Side-chain swaps in a nanobody against a Cytophagales protein

The target is a gliding motility-associated C-terminal domain-containing protein from Cytophagales, possibly a single domain of it: MTVNGDNINDTWYIKNIEYYPNCRIQVFTRWGNKVYESTGYNEPWNGTYNGKPLPMAAYYYIIDLGMNEKPVSGSITLIK

The starting nanobody, numbered sequentially rather than by an antibody scheme: EVQLVESGGGLVQAGGSLRLSCVASGITYSFLIMAWYRQPPGNERDWVATILPDVEYTADSVKGRFTVSRDNAKNTLYLQMNSLEPEDTATYYCWDLQYNIWGQGTLVTVSS

Co-folded model of the target and the binder:
């Protein structure tokens, strides 16, 4: 079972993330600006930064599951 | 075109050190999430380290011995390998998430 993003105007769904309450999640623009960060996934990301919708673009994420393993990484595209 | 080129591999005695370089060319964005992998002879490609703008992750098998770093001005990713052991023998590859590309690899051989 994979951790994937599938968000459009909704919150970003991360499959099975509820099993990792101490995970660290970060999302970046393609230029390296952090637009989301959390420990655990209790307040899911909805594609906003500082209360404003982010532009339609690809964003890059990394998820440290807290298990001394390779972090999960990939991209998520915001569309409207 | 975007390319990654590794260098710095070679033959080294156990206990020795090597520094690998991965030079990126043809990019118009900053590299963001990059990683080192290695493929021991006859085995699958294994993750070694991942670097982000503000944090790095390193596989337990090499933690404390290998350090990943980068020089954004030179578009270069580094892997400093210390206290090398024969089991570190592998072809080392750099990888970039954003472009989903691999370098050609550089061979590291650690003799006892």
């Amino acid at each position: 079972m994979t951790v994937n993003g599938d968000n459009i105007n909704d919150t970003w769904y991360i499959k099975n993330i509820e099993y990792y309450p101490n995970c660290r999640i970060q999302v970046f623009t393609r230029w390296g600006n952090k637009v989301y960060e959390s420990t655990g996934y209790n307040e899911p990301w909805n594609g906003t930064y500082n209360g404003k919708p982010l532009p339609m673009a690809a964003y890059y994420y990394i998820i440290d599951l807290g298990m001394n393993e390779k972090p999960v990484s990939g991209s998520i595209t915001l569309i409207k | 075109e975007v390319q990654l080129v590794e260098s710095g591999g070679g033959l080294v005695q156990a206990g020795g050190s090597l520094r690998l370089s991965c030079v990126a060319s043809g990019i118009t964005y900053s590299f963001l999430i990059m990683a080192w992998y290695r493929q021991p002879p006859g085995n699958e490609r294994d993750w070694v380290a991942t670097i982000l703008p503000d944090v790095e992750y390193t596989a337990d098998s090499v933690k404390g011995r290998f350090t990943v770093s980068r020089d954004n001005a030179k578009n270069t990713l580094y892997l400093q390998m210390n206290s090398l052991e024969p089991e570190d023998t592998a072809t080392y590859y750099c990888w970039d998430l954003q472009y989903n590309i691999w370098g050609q690899g550089t061979l590291v051989t650690v003799s006892s």

All structures and effects described here are computed, not measured.

1. According to the prediction, the I33V/D54Y/Y57F/W95Y mutant binds far worse than the starting design, which remains the baseline. In that design, the binder's CDR2 supplies Asp54, which forms a salt bridge with target Lys34, and Tyr57, which lies against target Ile62, Asp64 and Pro71. Binder Ile33 and Trp95 only graze the target. The mutant cannot be placed reliably, so its contacts are unknown. Losing the aspartate's charge or the hydroxyl of Tyr57 could matter, but neither change is tested alone.

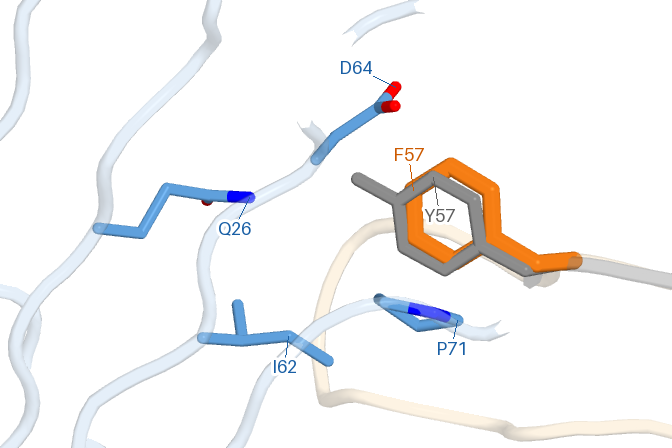
Y57F overlaid on the baseline pose near target Ile62, Asp64 and Pro71, with the old side chain gray, the new one orange and target residues blue. These views use one predicted model apiece and draw its polar contacts as dashes; some don't hold up in repeat predictions, and the text doesn't count them.

2. Should I33N/M34A/L97F/Q98D be adopted, the target is expected to be held far more weakly, so the baseline stays. In the binder's CDR3, Leu97 covers target Tyr60, Ser73 and Gly74, and Gln98 also rests on Tyr60. No credible complex emerges for the mutant. Phenylalanine may be too bulky for this strand surface, while the two CDR1 swaps, at positions with little or no target contact, may disturb the nanobody itself.

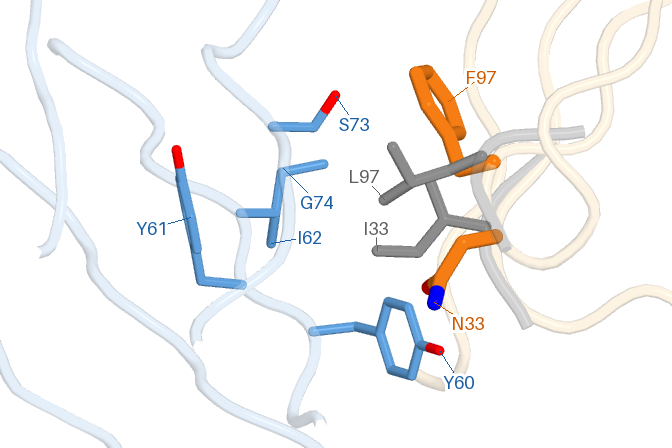
L97F and I33N overlaid on the baseline pose, with target Tyr60, Ile62 and Ser73.

3. What Y29M/S30G/L32I/Q98E does to predicted binding is improve it, and this mutant becomes the baseline. In the binder's CDR3, Glu98 keeps the glutamine's contact with target Tyr60 and adds a salt bridge to target Arg30, while the unchanged Tyr99 gains a hydrogen bond to the same arginine. In CDR1, Ile32 retains the leucine's contacts with target Phe28, Gly32 and Tyr60 and also reaches Arg30. Binder Met29 gives up the tyrosine's hydrogen bond and packing with that arginine, and Gly30 only brushes the target loop. Pairing an acid with the arginine is a plausible source of the gain, although the four swaps share the credit.

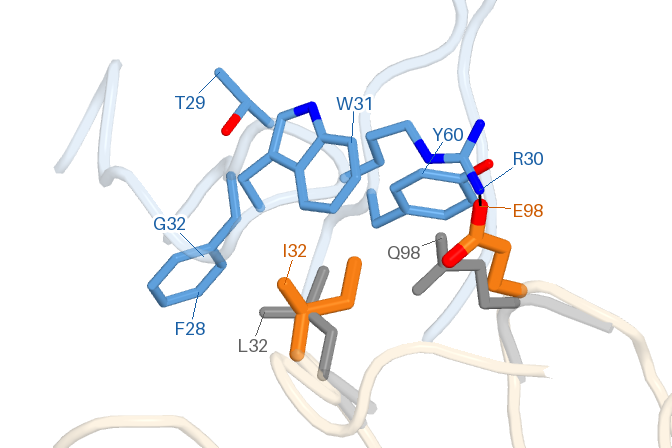
L32I and Q98E with target Phe28, Arg30 and Tyr60.

4. Carrying I33Y/Y57N/L97M/E98D, the binder is predicted to be severely impaired relative to the baseline, and the swaps are dropped. Binder Ile33 and Tyr57 both rest on target Ile62 in the baseline, and Leu97 meets target Tyr60 and Gly74. The mutant has no dependable pose. Asparagine offers much less packing surface than the tyrosine it replaces, and aspartate, a methylene shorter than glutamate, may fall short of target Arg30.

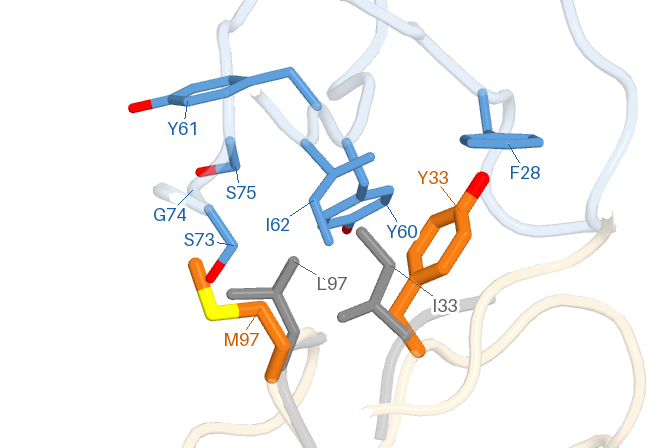
L97M and I33Y overlaid on the baseline pose, with target Tyr60, Ile62 and Gly74.

5. The I33L/L97Q mutant is predicted to bind far worse than the baseline and is set aside. It shifts the branch point of the binder side chain touching target Ile62 and puts an amide in place of the leucine against target Tyr60 and Gly74. With its placement uncertain, contacts cannot explain the loss. The result applies to this pair in this background and does not judge either swap alone.

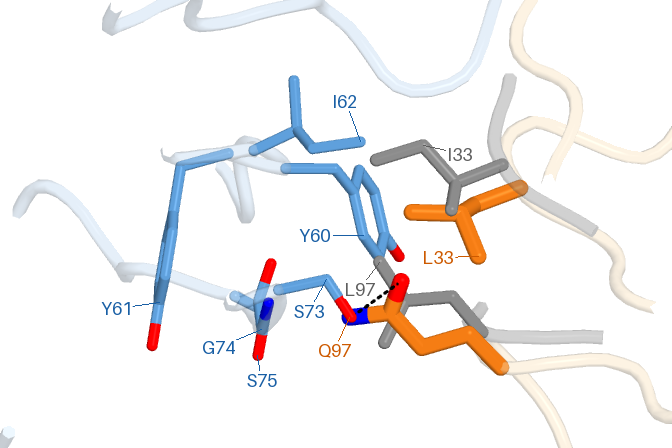
L97Q and I33L with target Tyr60, Ile62, Ser73 and Gly74.

6. Should P53A/L97Q/Y99R be adopted, the modelled grip on the target tightens, and this mutant is the new baseline. Binder Gln97 trades the leucine's packing for hydrogen bonds to target Ser73, including its backbone; an amide suits such exposed polar groups on a strand. Binder Ala53 keeps the proline's contacts with target Phe28 and Gly32, whereas Arg99 loses the tyrosine's hydrogen bond to target Arg30.

The pose also shifts. Binder Phe31 settles against target Trp31 and Gly32, binder Ile33 moves onto target Ser73, and binder Ile32 leaves target Phe28, Arg30 and Gly32. Since L97Q also appears in mutant 5, its value seems to depend on the accompanying residues, perhaps because they allow this shift.

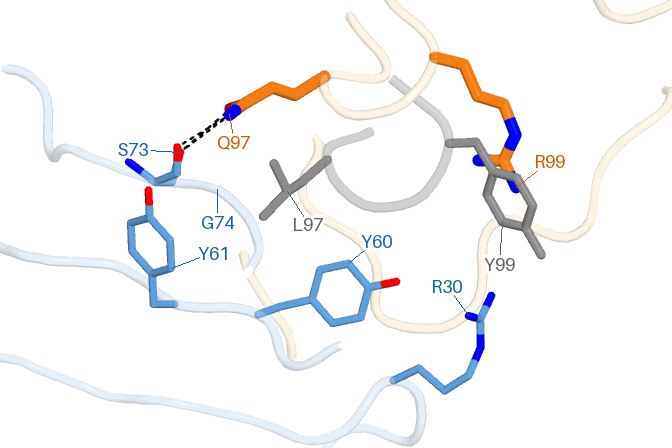
L97Q and Y99R with target Arg30, Tyr60 and Ser73.

7. What F31Y/A53H/Y57H/E98Y does to computed binding is reduce it sharply, leaving the baseline in place. Binder Phe31 and Ala53 both sit against target Gly32, where a hydroxyl or an added ring may not fit. Histidine at binder position 57 offers target Ile62 and Pro71 a smaller, more polar ring, and Tyr98 would put bulk beside target Tyr60. These remain possibilities, since the mutant finds no clear binding position.

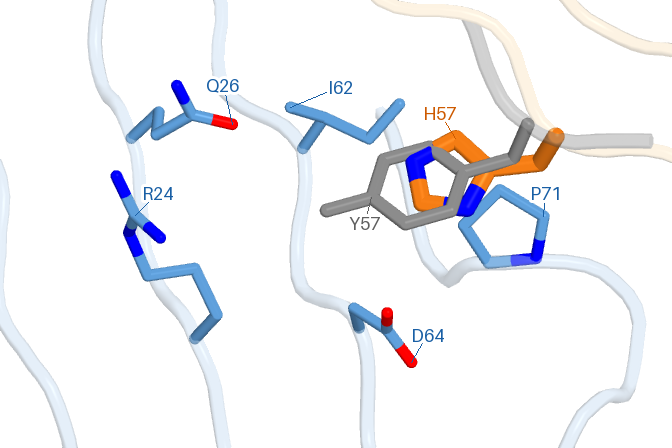
Y57H with target Ile62, Asp64 and Pro71.

8. Carrying L52I/E98D, the binder is greatly impaired in predicted binding, and neither swap is kept. Binder Leu52, in CDR2, nestles among target Phe28, Tyr60, Tyr61 and Ile62, a hydrophobic patch on the strands, while binder Glu98 leans on Tyr60. Both swaps preserve chemical character, yet the complex can no longer be modelled with confidence. Shape may therefore matter: isoleucine branches nearer the backbone, and aspartate has less reach.

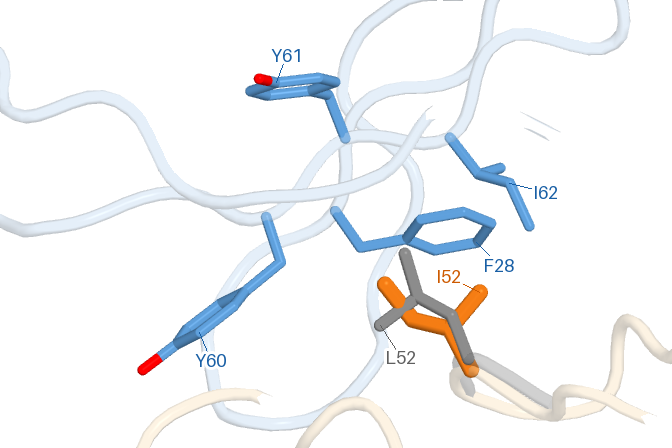
L52I with target Phe28, Tyr60, Tyr61 and Ile62.

9. According to the prediction, L52A/D54N/Y57W binds much worse than the baseline, which is retained. Binder Asp54 now only skims target Phe28, so the other two CDR2 swaps are likelier causes. Alanine would leave much of the leucine's hydrophobic patch uncovered, and tryptophan may overfill the site beside target Ile62, Asp64 and Pro71. No trustworthy pose is available to check either idea.

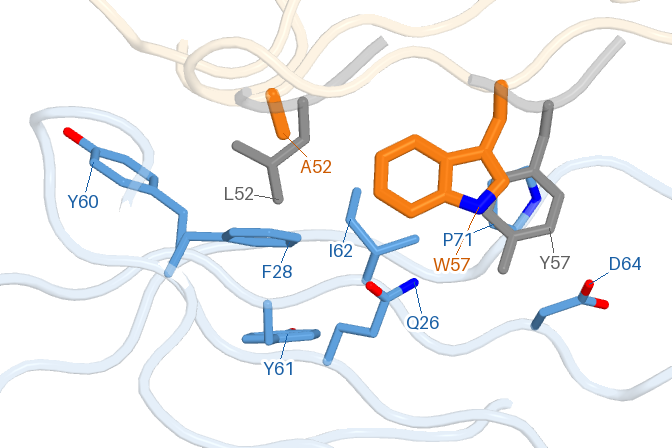
Y57W and L52A with target Phe28, Tyr60, Ile62 and Pro71.

10. Should L52S/A59G be adopted, the target is expected to be held much more loosely, so both swaps are discarded. Binder Ala59 has only a glancing contact with target Glu69, although glycine there could loosen the backbone. The mutant's placement is unresolved, but a small, polar serine seems a poor substitute for binder Leu52 against the target's aromatic rings.

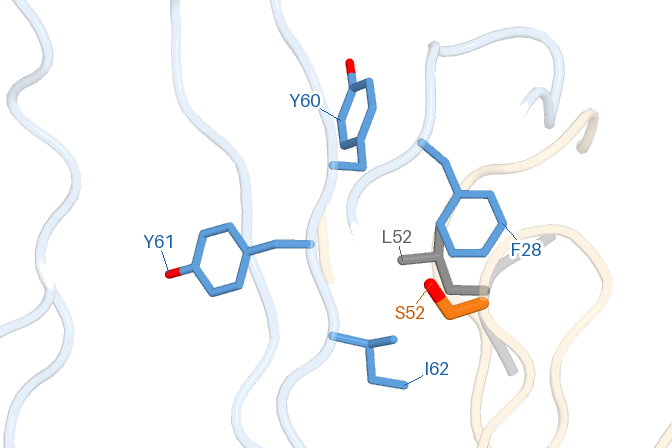
L52S overlaid on the baseline pose, with target Phe28, Tyr60 and Ile62.

11. The predicted effect of Y57L/Q97F is a steep fall in binding, and the baseline stands. At binder position 97, phenylalanine cannot make the glutamine's side-chain hydrogen bonds to target Ser73. At position 57, leucine lacks the flat ring that spans target Ile62, Asp64 and Pro71. Either loss might explain why no convincing complex forms in the model.

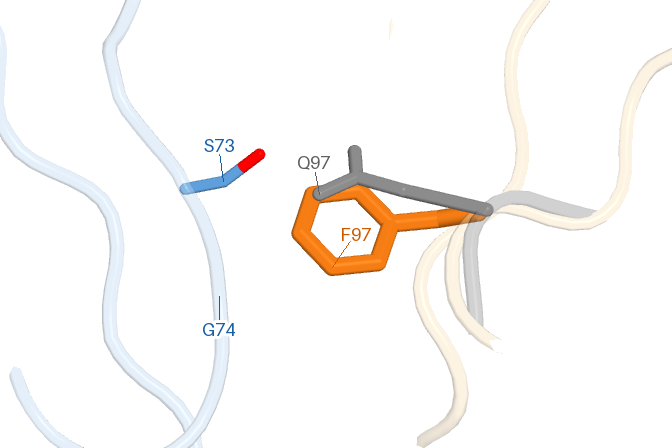
Q97F overlaid on the baseline pose, with target Ser73 and Gly74.

12. Carrying I33L/Y57G/Q97H, the binder is computed to be far weaker than the baseline, and the mutant is not pursued. Glycine removes the whole side chain of binder Tyr57. Histidine can form hydrogen bonds, but may not reach target Ser73 as the flexible glutamine does. Binder Ile33 lies on target Ser73 and Gly74, and with the new pose in doubt, the effect of leucine there cannot be read.

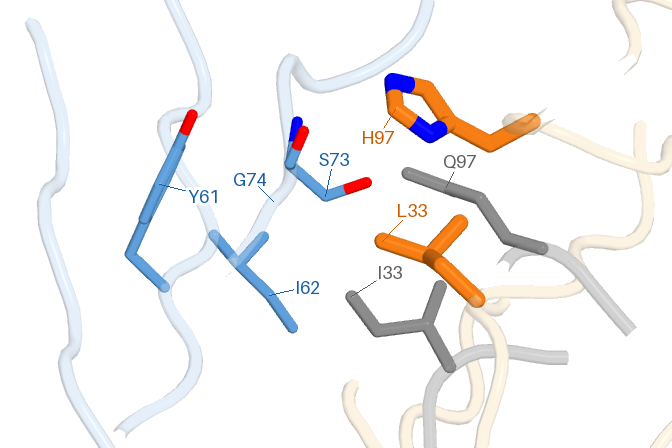
I33L and Q97H with target Ser73 and Gly74.

13. The L52E/D54T/Q97I mutant is predicted to bind far worse, so the baseline is unchanged. Beyond altering the marginal binder Asp54, it brings a charge to the hydrophobic patch around target Phe28 and a hydrocarbon to the polar groups of target Ser73. The mutant cannot be positioned with confidence, which is consistent with mismatched chemistry at both sites.

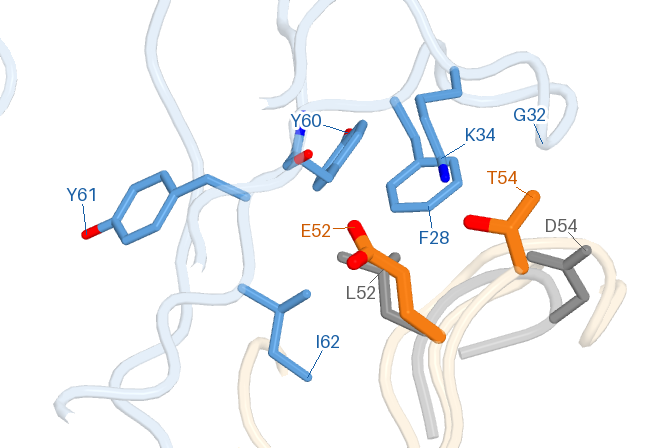
L52E and D54T overlaid on the baseline pose, with target Phe28, Lys34 and Tyr60.

14. Should I33V/D54L/Y57W/E98K be adopted, the predicted hold on the target weakens greatly, and the swaps go no further. Valine trims the binder's contact surface at target Ser73 and Gly74, and tryptophan again enlarges binder position 57. Two acids also disappear, with Lys98 placing a positive charge beside target Tyr60, where it may repel target Arg30. Without a reliable pose, these effects cannot be separated.

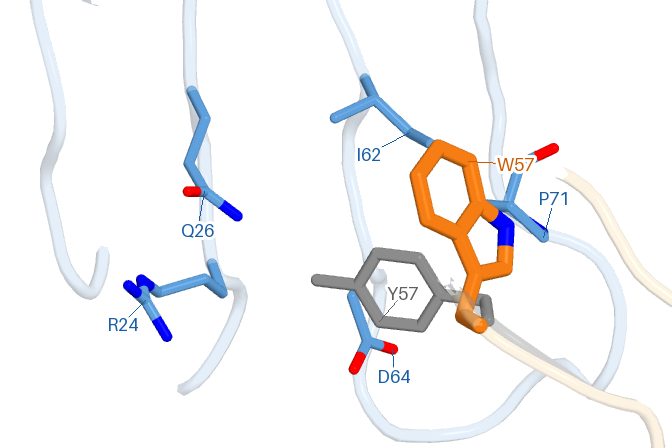
Y57W overlaid on the baseline pose, with target Ile62, Asp64 and Pro71.

15. What F31L/I33L/Q97F/E98D does to modelled binding is cut it heavily, and the baseline again stays. The binder loses the ring that meets target Trp31, the amide that bonds to target Ser73 and some reach toward target Tyr60. No secure pose results. Q97F and E98D each recur from earlier weak mutants, which casts suspicion on them without isolating either.

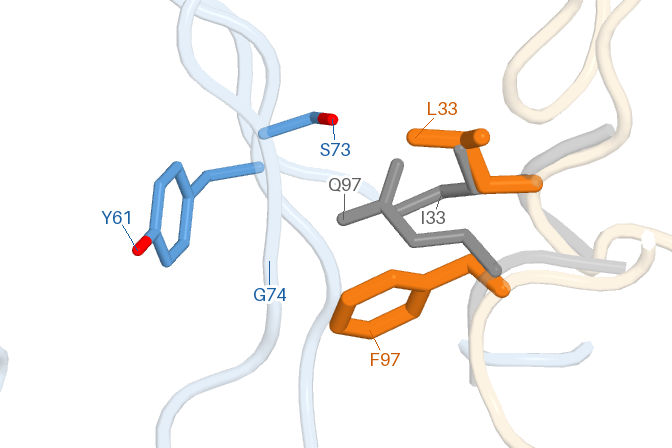
Q97F and I33L overlaid on the baseline pose, with target Tyr61, Ser73 and Gly74.

16. Carrying T50P/A53T/A59Y, the binder is badly impaired in the prediction, and none of these CDR2 swaps is kept. Binder Thr50 and Ala59 hardly reach the target, so lost contacts explain little, and the mutant's pose is uncertain. Proline may distort the binder's backbone, while threonine could crowd target Phe28 and Gly32, and tyrosine target Glu69.

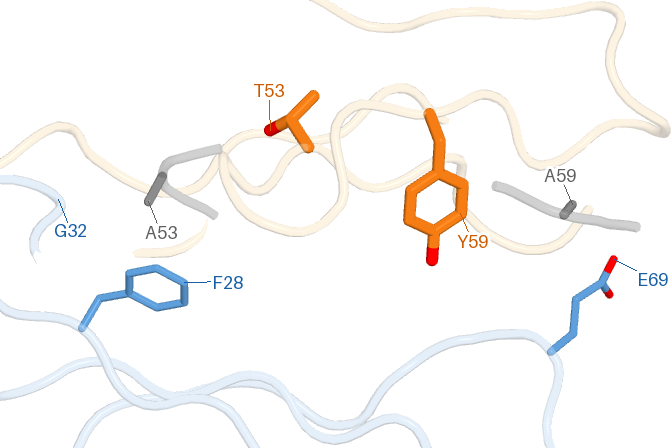
A59Y and A53T overlaid on the baseline pose, with target Phe28, Gly32 and Glu69.

17. According to the prediction, I33L/M34G binds far better than the baseline and replaces it. Binder Leu33 touches target Ser73 and Gly74 just as isoleucine does, and neither methionine nor glycine at position 34 makes a lasting contact. The differences lie earlier in CDR1: binder Met29 now rests on target Arg30 and Trp31, the backbone of binder Gly30 hydrogen-bonds to that arginine, and binder Phe31 releases target Trp31 and Gly32. Removing the probably inward-facing Met34 side chain may let the loop settle differently. I33L also occurs in weak mutants 5, 12 and 15, so it is no guarantee of improvement, and M34G is never tested alone.

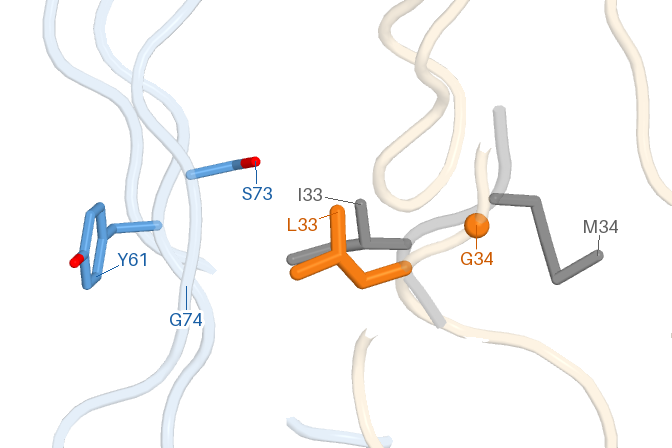
I33L and M34G with target Tyr61, Ser73 and Gly74.

18. Should M29D/L33N be adopted, the target is expected to be held far more weakly, so the baseline is kept. Both swaps replace hydrophobic CDR1 side chains with short polar ones, and the mutant has no well-defined pose. Aspartate might seem a natural partner for target Arg30, but it cannot reproduce the methionine's packing along that residue and target Trp31. Asparagine may likewise cover target Ser73 and Gly74 less well than leucine.

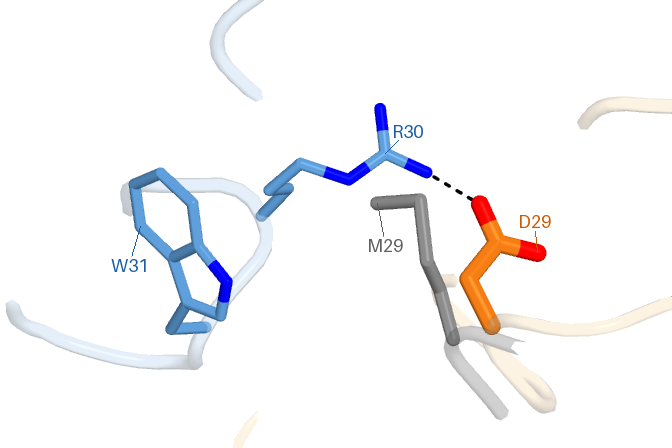
M29D with target Arg30 and Trp31.

The best design overall is mutant 17, with a confidently modelled interface and far better predicted binding than the start. It carries Y29M/S30G/L32I/I33L/M34G/P53A/L97Q/Q98E/Y99R: EVQLVESGGGLVQAGGSLRLSCVASGITMGFILGAWYRQPPGNERDWVATILADVEYTADSVKGRFTVSRDNAKNTLYLQMNSLEPEDTATYYCWDQERNIWGQGTLVTVSS

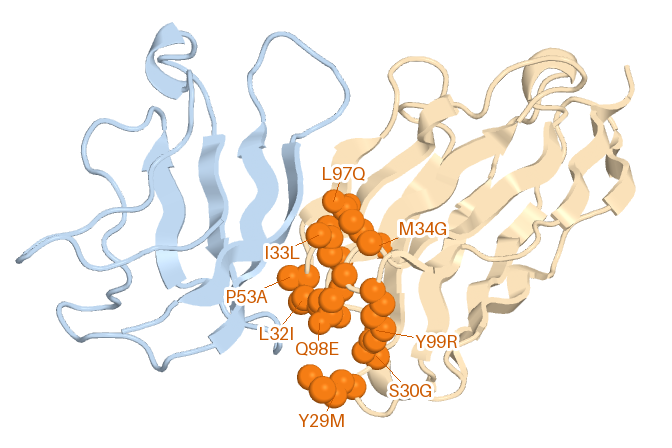
The final complex, with the target pale blue, the binder pale orange and side chains that differ from the start as orange spheres.

The predictions favor a binder that covers the target's hydrophobic strands with closely fitting side chains: Leu52 against target Phe28, Tyr60, Tyr61 and Ile62, the small Ala53 beside target Phe28 and Gly32, and Tyr57 across target Ile62, Asp64 and Pro71. The binder's framework extends this surface, with Trp47 against the target's Glu69 to Pro71 loop and Tyr37 hydrogen-bonded to target Lys70.

Around this core, the favored design pairs polar groups with packing. Target Arg30 receives a salt bridge from binder Glu98, a backbone hydrogen bond from Gly30 and nonpolar contact from Met29 and Ile32. Glu98 also hydrogen-bonds to target Tyr60. Target Ser73 takes the amide of binder Gln97, with Leu33 alongside and a flexible glycine at position 34. Binder Arg99 near target Arg30 and binder Asp60 near target Glu69 remain like-charge pairings and are not features to copy on this evidence.

The predictions disfavor mutants that replace binder Leu52 or Tyr57, even conservatively, give up Gln97 once it is bonded, shorten Glu98 or reverse its charge, or put short polar residues at positions 29 and 33 together. Every mutant combines several swaps, so these preferences are inferences about combinations, and a swap that fares poorly in one background may still belong in another.